Side-chain chemistry at an antibody interface with an S24 family peptidase

A surface made mostly of loops poses an awkward chemical problem. It exposes backbone and side-chain polar groups that water already satisfies, and a binder must replace that water while also finding nonpolar surface to bury. The site studied here, on an S24 family peptidase from an Alphaproteobacteria bacterium, was of this kind, with acidic, basic and aromatic residues scattered over loops and adjoining strands.

Target sequence: MTGTEPIPVRSAARGGGDQEMFLEDGPIGYTPRPSNLNGVRGAYAIYMIGDSMEPRYQQGWLLHVNPFKPAIRGRDVVVYKKDKAALIKQFVGWERDALVLRQLNPARELKIPREEVAEVHLVVGVDQEG

Starting antibody Fv: VH: QVQLKQSGPGLVAPSQSLSITCTVSGFSGNLRGYSWVRQPPGKGLEWLGVILGSISRLYNSALKSRLTISKDNSKSQVFLKMNSLQSEDTARYYCASSDKEDQVMQYWGQGTSVTVSA VL: DVLMTQSPLSLPVSLGDQASISCRSSQSLVDHDGDNLLEWYLQKPGQSPKLLIYKASNRASGVPNRFSGSGSGTDFTLKISRVEAEDLGVYYCFQSFEDVGTFGGGTKLEIK

Computed backbone of the complex, before any changes:
Amino acid sequence: MTGTEPIPVRSAARGGGDQEMFLEDGPIGYTPRPSNLNGVRGAYAIYMIGDSMEPRYQQGWLLHVNPFKPAIRGRDVVVYKKDKAALIKQFVGWERDALVLRQLNPARELKIPREEVAEVHLVVGVDQEG
Amino acid sequence: QVQLKQSGPGLVAPSQSLSITCTVSGFSGNLRGYSWVRQPPGKGLEWLGVILGSISRLYNSALKSRLTISKDNSKSQVFLKMNSLQSEDTARYYCASSDKEDQVMQYWGQGTSVTVSA
Amino acid sequence: DVLMTQSPLSLPVSLGDQASISCRSSQSLVDHDGDNLLEWYLQKPGQSPKLLIYKASNRASGVPNRFSGSGSGTDFTLKISRVEAEDLGVYYCFQSFEDVGTFGGGTKLEIK
């Protein structure tokens, strides 16, 4: 009878540079938990905002996020900055002083100073139907 | 050696708020998660909640309307606030944390005894 | 919430005995990697709880090898091969599988 607990859908609003977004308090809903998030406490989903990761992710697609799985080169991440801005980008790697990311549209590398990064969460799936 | 030291009041009037501070030492960096657990006199352990990383706060289902867990990384402190205390909230309150797996309670504070009486 | 049921509630032993404590969960604790998200804690009289076992079978740092954890899914066991006086106290299982963690009711290990 008892199944996997659904995951919260986090709310965000677009703002700032580099197609940044800001998370709002509390979830806007819940979505079924994908099996690759079973047992991941704090797992969540978030809508893609903006077009910086097209054609890989379209605006309004629902991304599934594992906050505790390490970032992997070539995989996508949600990056939270200490000023509470967030970005969804491809993970390239860490340099001594910076987090290196890539966006797809327009194609370019981004560097965020290491001291400005709060957390890096791994995108582990996408649901096109939201 | 990682140590968690707790501070806070021991006696609280009914309907008042509880605030407990847990200060971390002996670790260079931020621990992955900070949990709060309580134990009423003569009873078992009751999990209250956890703050995981920067943005995830998870709470005991029955108590979540009265609980707030927060932290201040610059001071290596984590805080428990609980509102509207009643006599059944009398318990020893513990903080706990981990440096590897934010799901485990590897390091424990000494506990703070809280009595709620008129 | 996941219900955690421990048995027995009290386990009287003589020093040197083998002891076995059971914990059952109301649902599977197996995560996406196949790990069982079940922990065991010991609380000695007058002390804070201490982590013994995590992920069902891994001993925490400093825990003697006379402690062993086993089980999978919904059925878990903590075993002490030769009970010593320092092992007396209350043992709790804990699931960290769901967002809301829950403890079992505890098993008191005490001298006969």

All structures and binding outcomes described here came from computation, and none was measured. Heavy- and light-chain residues carry the prefixes H: and L: and are numbered sequentially along each chain, while target residues have no prefix. Each mutant was made from, and compared with, the best design at that point, called the parent.

In the starting complex, CDR-H2 lay against the target's R41 and F68 and the strand residues Y80, E119 and H121. CDR-L1 and CDR-L3 followed the loop from N36 to G42, with the acidic L:E98 and L:D99 close to E5.

The mutant L:H32→Y + L:E98→S was a better predicted binder and became the parent. In CDR-L1, tyrosine kept the histidine's contact with N36 and its backbone-to-backbone hydrogen bond with N38, trading a further bond to the N38 backbone for contact with V40. In CDR-L3, serine replaced a carboxylate near E5 with a hydroxyl that hydrogen-bonded to it. Backbone bonds from positions L:98 and L:99 to R41 were lost. Relief of charge repulsion and added burial were both plausible sources of the gain.

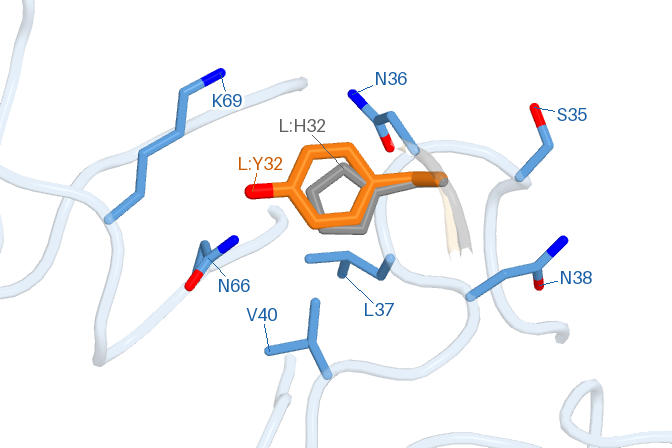
L:H32→Y beside N36, N38 and V40, with the old side chain gray, the new one orange and target residues blue. The close-ups each come from a single predicted structure, whose polar contacts are dashed; the discussion ignores those that don't recur across predictions.

With H:S54→E + L:Y32→H, computed binding was essentially unchanged, and the parent was kept. The glutamate in CDR-H2 retained the backbone hydrogen bond to E119 but exchanged the serine's other bond for a like-charge approach. The restored histidine lost V40. This hinted that L:S98 had mattered more than the tyrosine in the earlier gain, although the two new substitutions could have offset each other.

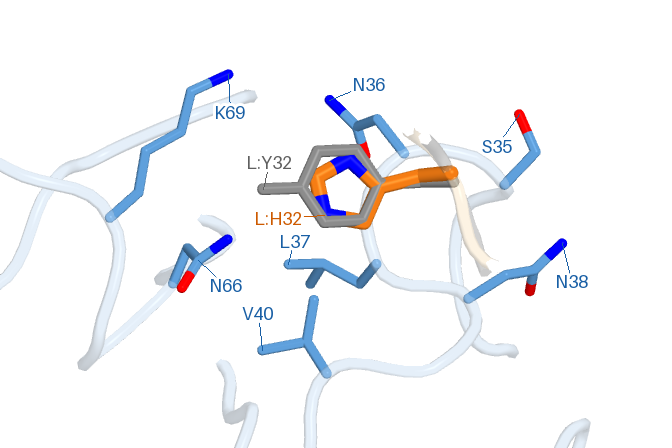
L:Y32→H near N36, N38 and V40.

L:Y32→W + L:F97→L ranked far worse. Tryptophan lay against N36 and N38 instead of N36 and V40, and L:V30 gained a backbone bond to N38. In CDR-L3, phenylalanine had covered G3, N38 and G39, whereas leucine reached only G39. Glycines leave the backbone open to a flat ring, which a branched side chain may have imitated poorly.

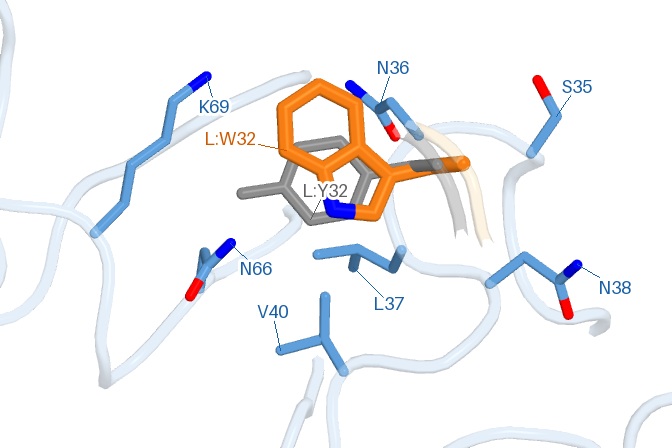
L:Y32→W among N36, N38, V40 and K69.

The predicted effect of L:F97→H + L:D99→Q was negative. Histidine still covered G3 and G39 but lost N38. Glutamine removed the aspartate's like charge beside E5 and hydrogen-bonded to the backbone of V40 as well as G42, though the backbone bond to E5 disappeared. Any electrostatic relief was apparently outweighed, perhaps by the smaller, more polar ring.

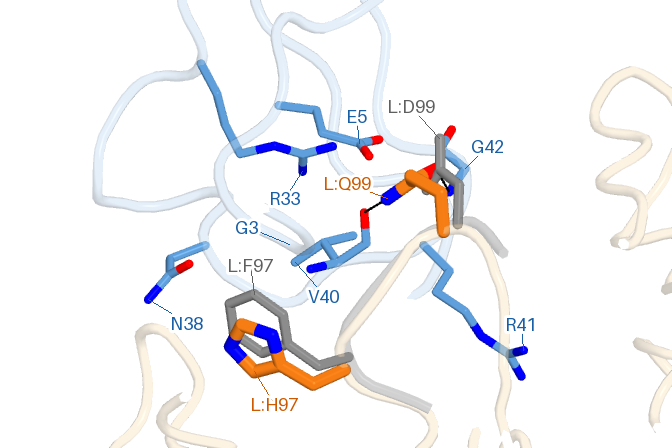
L:F97→H and L:D99→Q near E5, N38, V40 and G42.

H:G53→K + H:S54→T was a poorer predicted binder. The glycine had only grazed E119, and the lysine settled on F68 without forming a salt bridge. Threonine met P67, F68 and H121 but abandoned the serine's hydrogen bonds to E119, while H:I55 left Y80 and H121. CDR-H2 seemed to have been displaced from the strands.

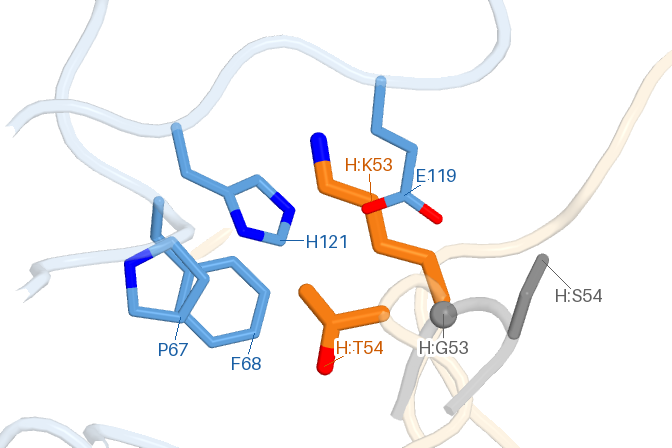
H:G53→K and H:S54→T near P67, F68, E119 and H121, with the parent laid onto the mutant's pose.

Computed binding went down sharply with L:Q27→A + L:F97→Q. Alanine in CDR-L1 could not reproduce the glutamine's hydrogen bond to the T2 backbone and scarcely reached that residue. The new glutamine at L:97, like leucine before it, retained only G39, and L:D99 lost its backbone bond to E5. The result again suggested a need for a broad ring, though the two losses could not be separated.

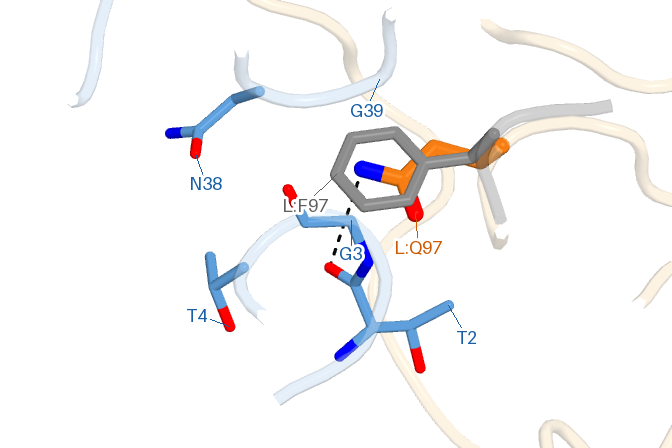
L:F97→Q near G3, N38 and G39.

H:L52→I + L:Y32→Q was predicted to weaken binding. Isoleucine in CDR-H2 met R41 and F68 just as leucine had, and glutamine preserved the tyrosine's contacts with N36, N38 and V40. The contacts therefore did not explain the decline.

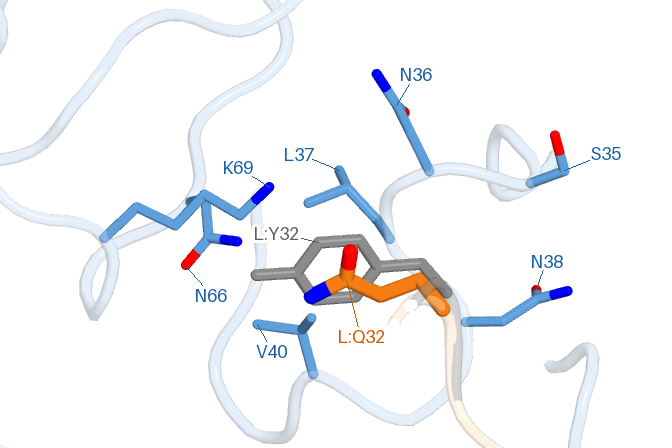
L:Y32→Q beside N36, N38 and V40.

L:Y32→N + L:S96→D also ranked worse. The short asparagine kept N36 and the backbone bond to N38 but fell short of V40. Aspartate in CDR-L3 rested against R41, as serine had, without making a salt bridge. A carboxylate is costly to remove from water, and this one may have received little in return.

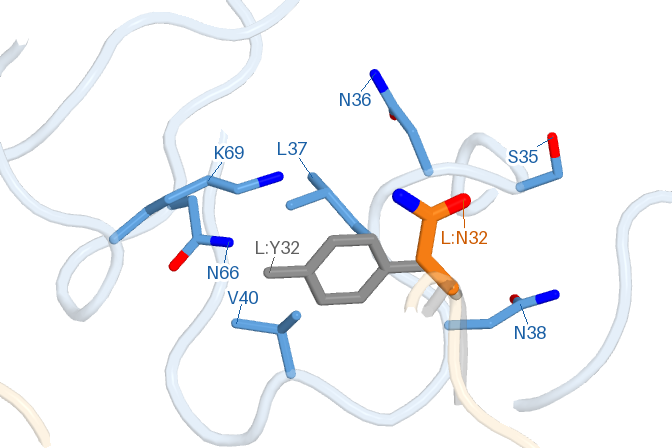
L:Y32→N near N36, N38 and V40.

The mutant H:S56→D + L:Y32→W was a much poorer predicted binder. The serine in CDR-H2 had made only glancing contact with G42, and the aspartate formed a salt bridge with R10, but H:I55 lost H121. Tryptophan exchanged V40 for K69. Both mutants carrying this tryptophan had fallen steeply, which suggested that it fitted the loop badly, although neither isolated it.

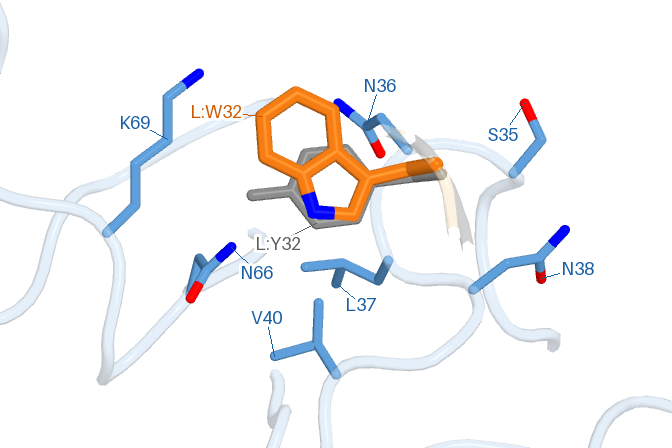
L:Y32→W beside N36, V40 and K69.

For H:G53→R + L:S98→Y, the predicted effect was strongly negative. The modelled complex was too uncertain for new contacts to be assigned. Both substitutions put bulky side chains in place of small ones, near E119 and E5 respectively, and the second removed the serine that had bonded to E5. Crowding was possible but remained a conjecture.

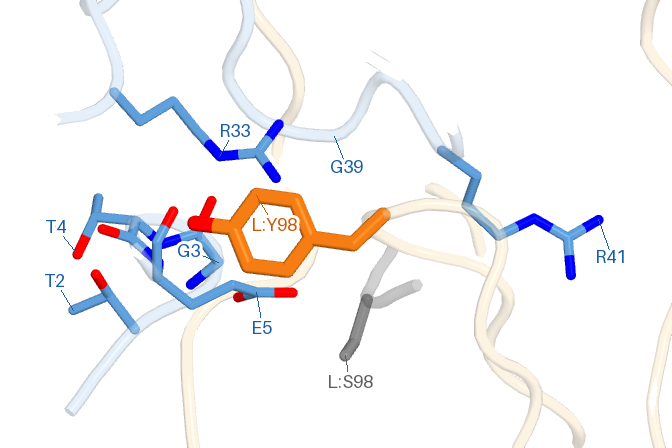
L:S98→Y near E5, R33 and R41, with the mutant laid onto the parent's pose.

Computed binding went down with H:G53→S + L:Y32→T. Serine gained a hydrogen bond to E119, H:I55 gained a backbone bond to R10, and L:D99 made contact with E5. Threonine lay along N36, L37 and N38 but missed V40. Since even a small, hydrogen-bonding residue at H:53 brought no net benefit, glycine may have been needed for the loop's conformation, though the threonine could equally have been responsible.

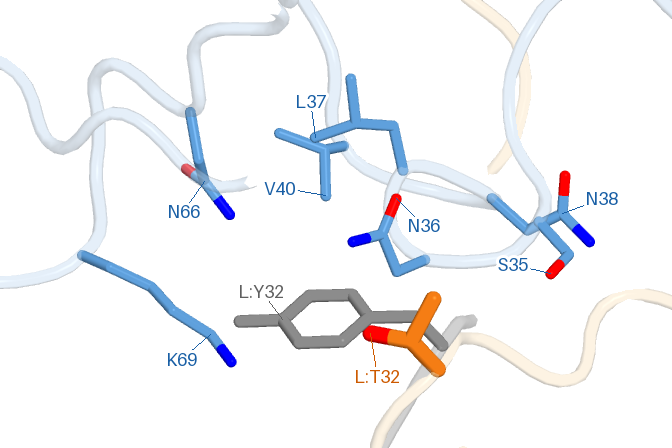
L:Y32→T alongside N36, L37, N38 and V40.

H:S56→I + H:D102→T ranked better and was carried forward as the new parent. Where serine had merely brushed G42, isoleucine fitted against both G42 and F68, plausibly burying nonpolar surface beside the aromatic ring. H:I55 shifted from H121 to E119, H:S54 lost a hydrogen bond to E119, and L:D99 came against E5. Neither residue at H:102, in CDR-H3, touched the target consistently. The isoleucine offered the more visible explanation, but removal of the charge may also have helped.

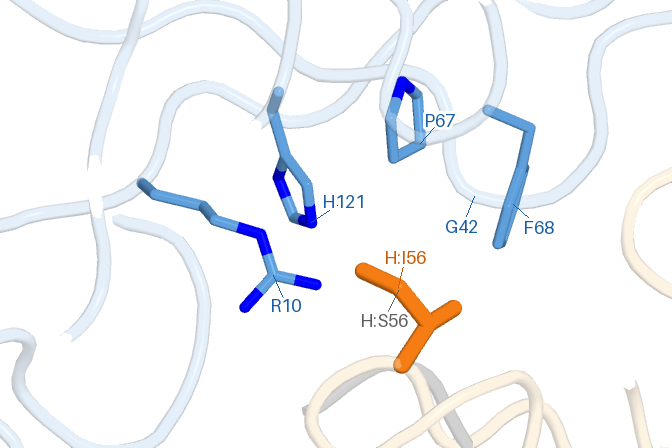
H:S56→I beside G42, P67 and F68.

H:I55→S + L:D31→E was predicted to weaken binding greatly. The isoleucine had rested on Y80 and E119 and made a backbone bond to E119, whereas serine only skimmed R10 and E119. Both acids at L:31, in CDR-L1, stayed at the margin of N38 and G39. H:S54 regained its bond to E119, H:I56 reached P67 and H:Q103 reached F68, while L:D99 drew away from E5. Loss of hydrophobic contact with the strands seemed the likeliest cause.

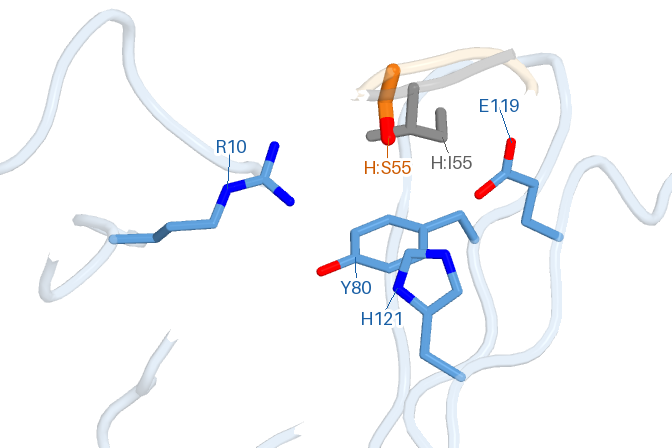
H:I55→S near R10, Y80, E119 and H121.

H:R32→K + H:S54→D ranked about level with the parent, which was retained. Lysine in CDR-H1 gave up the arginine's contact with F68, while aspartate kept the backbone bond to E119 despite their like charges. New contacts of H:K100 with F68, H:I55 with H121 and H:I56 with P67 may have compensated.

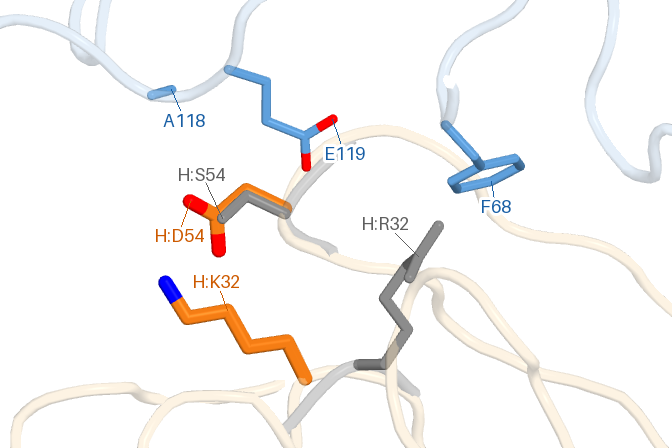
H:R32→K and H:S54→D near F68 and E119.

The predicted effect of H:L52→F + H:G53→M was negative. Phenylalanine kept F68 but lost the leucine's contact with R41, and methionine spread over P67, F68 and E119. H:I56 and H:Q103 gained contacts with P67 and F68 respectively, but H:R32 left F68 and H:S54 lost its backbone bond to E119. The added bulk may have distorted the way CDR-H2 met the strand.

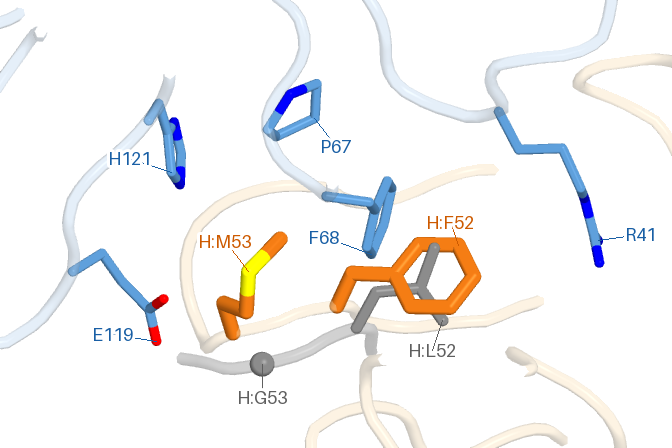
H:L52→F and H:G53→M among R41, P67, F68 and E119.

H:Y34→F + H:S54→D left computed binding about the same and was not adopted. Neither aromatic residue at H:34, in CDR-H1, made lasting contact with the target. Aspartate again preserved the backbone bond to E119. H:R32 lost F68, while H:I55, H:I56 and H:Q103 picked up H121, P67 and R41 respectively. The tolerance of acids at H:54 suggested that its backbone mattered more than its charge.

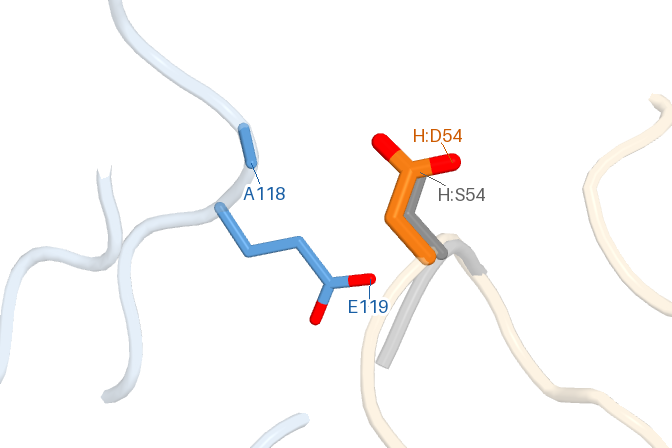
H:S54→D beside A118 and E119.

L:Y32→F + L:L37→M was a poorer predicted binder. Phenylalanine kept the tyrosine's contacts and added K69, but methionine, also in CDR-L1, lost the leucine's hold on G39. L:D31 and L:F97 gained contacts with G39 and G3 respectively, and L:D99 lost contact with E5. Either the missing hydroxyl or the more flexible methionine could have accounted for the decline.

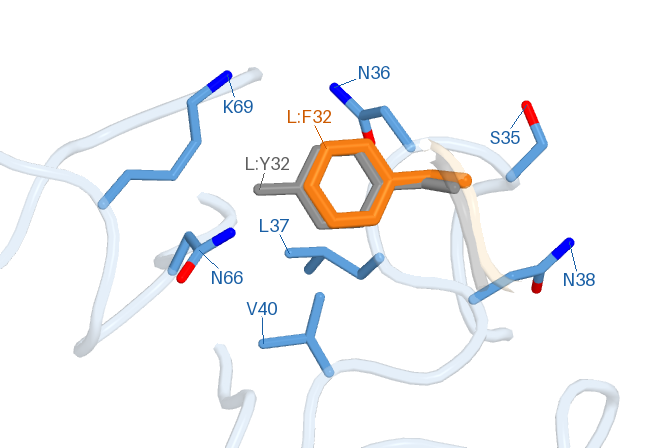
L:Y32→F among N36, N38, V40 and K69.

The best design overall thus combined L:H32→Y + L:E98→S with H:S56→I + H:D102→T. It ranked far better than the starting antibody, and its interface was predicted with confidence.

Final antibody Fv: VH: QVQLKQSGPGLVAPSQSLSITCTVSGFSGNLRGYSWVRQPPGKGLEWLGVILGSIIRLYNSALKSRLTISKDNSKSQVFLKMNSLQSEDTARYYCASSDKETQVMQYWGQGTSVTVSA VL: DVLMTQSPLSLPVSLGDQASISCRSSQSLVDYDGDNLLEWYLQKPGQSPKLLIYKASNRASGVPNRFSGSGSGTDFTLKISRVEAEDLGVYYCFQSFSDVGTFGGGTKLEIK

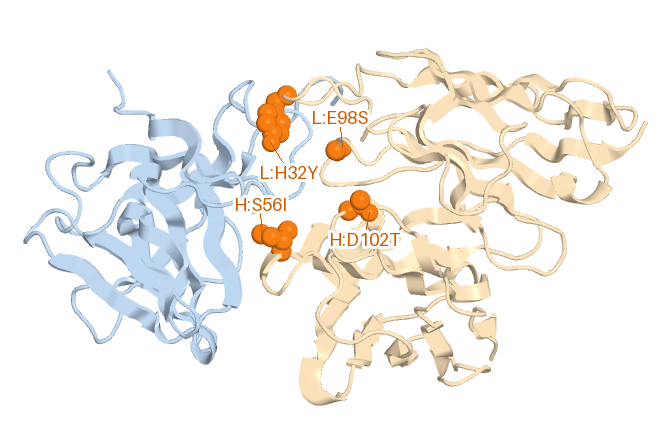
The whole final complex, with the target pale blue, the binder pale orange and side chains that differ from the start as orange spheres.

Because substitutions came in pairs, the preferences of individual positions remained inferences. On the heavy chain, the predictions favored aliphatic side chains in CDR-H2, with H:L52 against R41 and F68, H:I55 against Y80 and E119, H:I56 against G42 and F68, and H:L58 against R41 and G42. Every mutant that replaced H:G53 ranked worse. H:54 accepted serine or an acid, each of which kept the backbone bond to E119. On the light chain, the predictions favored the flat ring of L:F97 over N38 and G39, L:L37 against G39, and a small, neutral hydrogen-bonding residue at L:98 beside E5. Tyrosine suited L:32, with histidine a possible alternative, and the backbone bond to N38 persisted whatever the side chain.

The predictions disfavored tryptophan or small polar residues at L:32, any of the tested replacements for L:F97, serine at H:55 and bulk at H:53 or L:98. Acids placed near R10 or R41 brought no net gain. The modelled target favored close nonpolar contact around F68, Y80 and its exposed glycines, with the backbone hydrogen bonds to N38 and E119 left intact.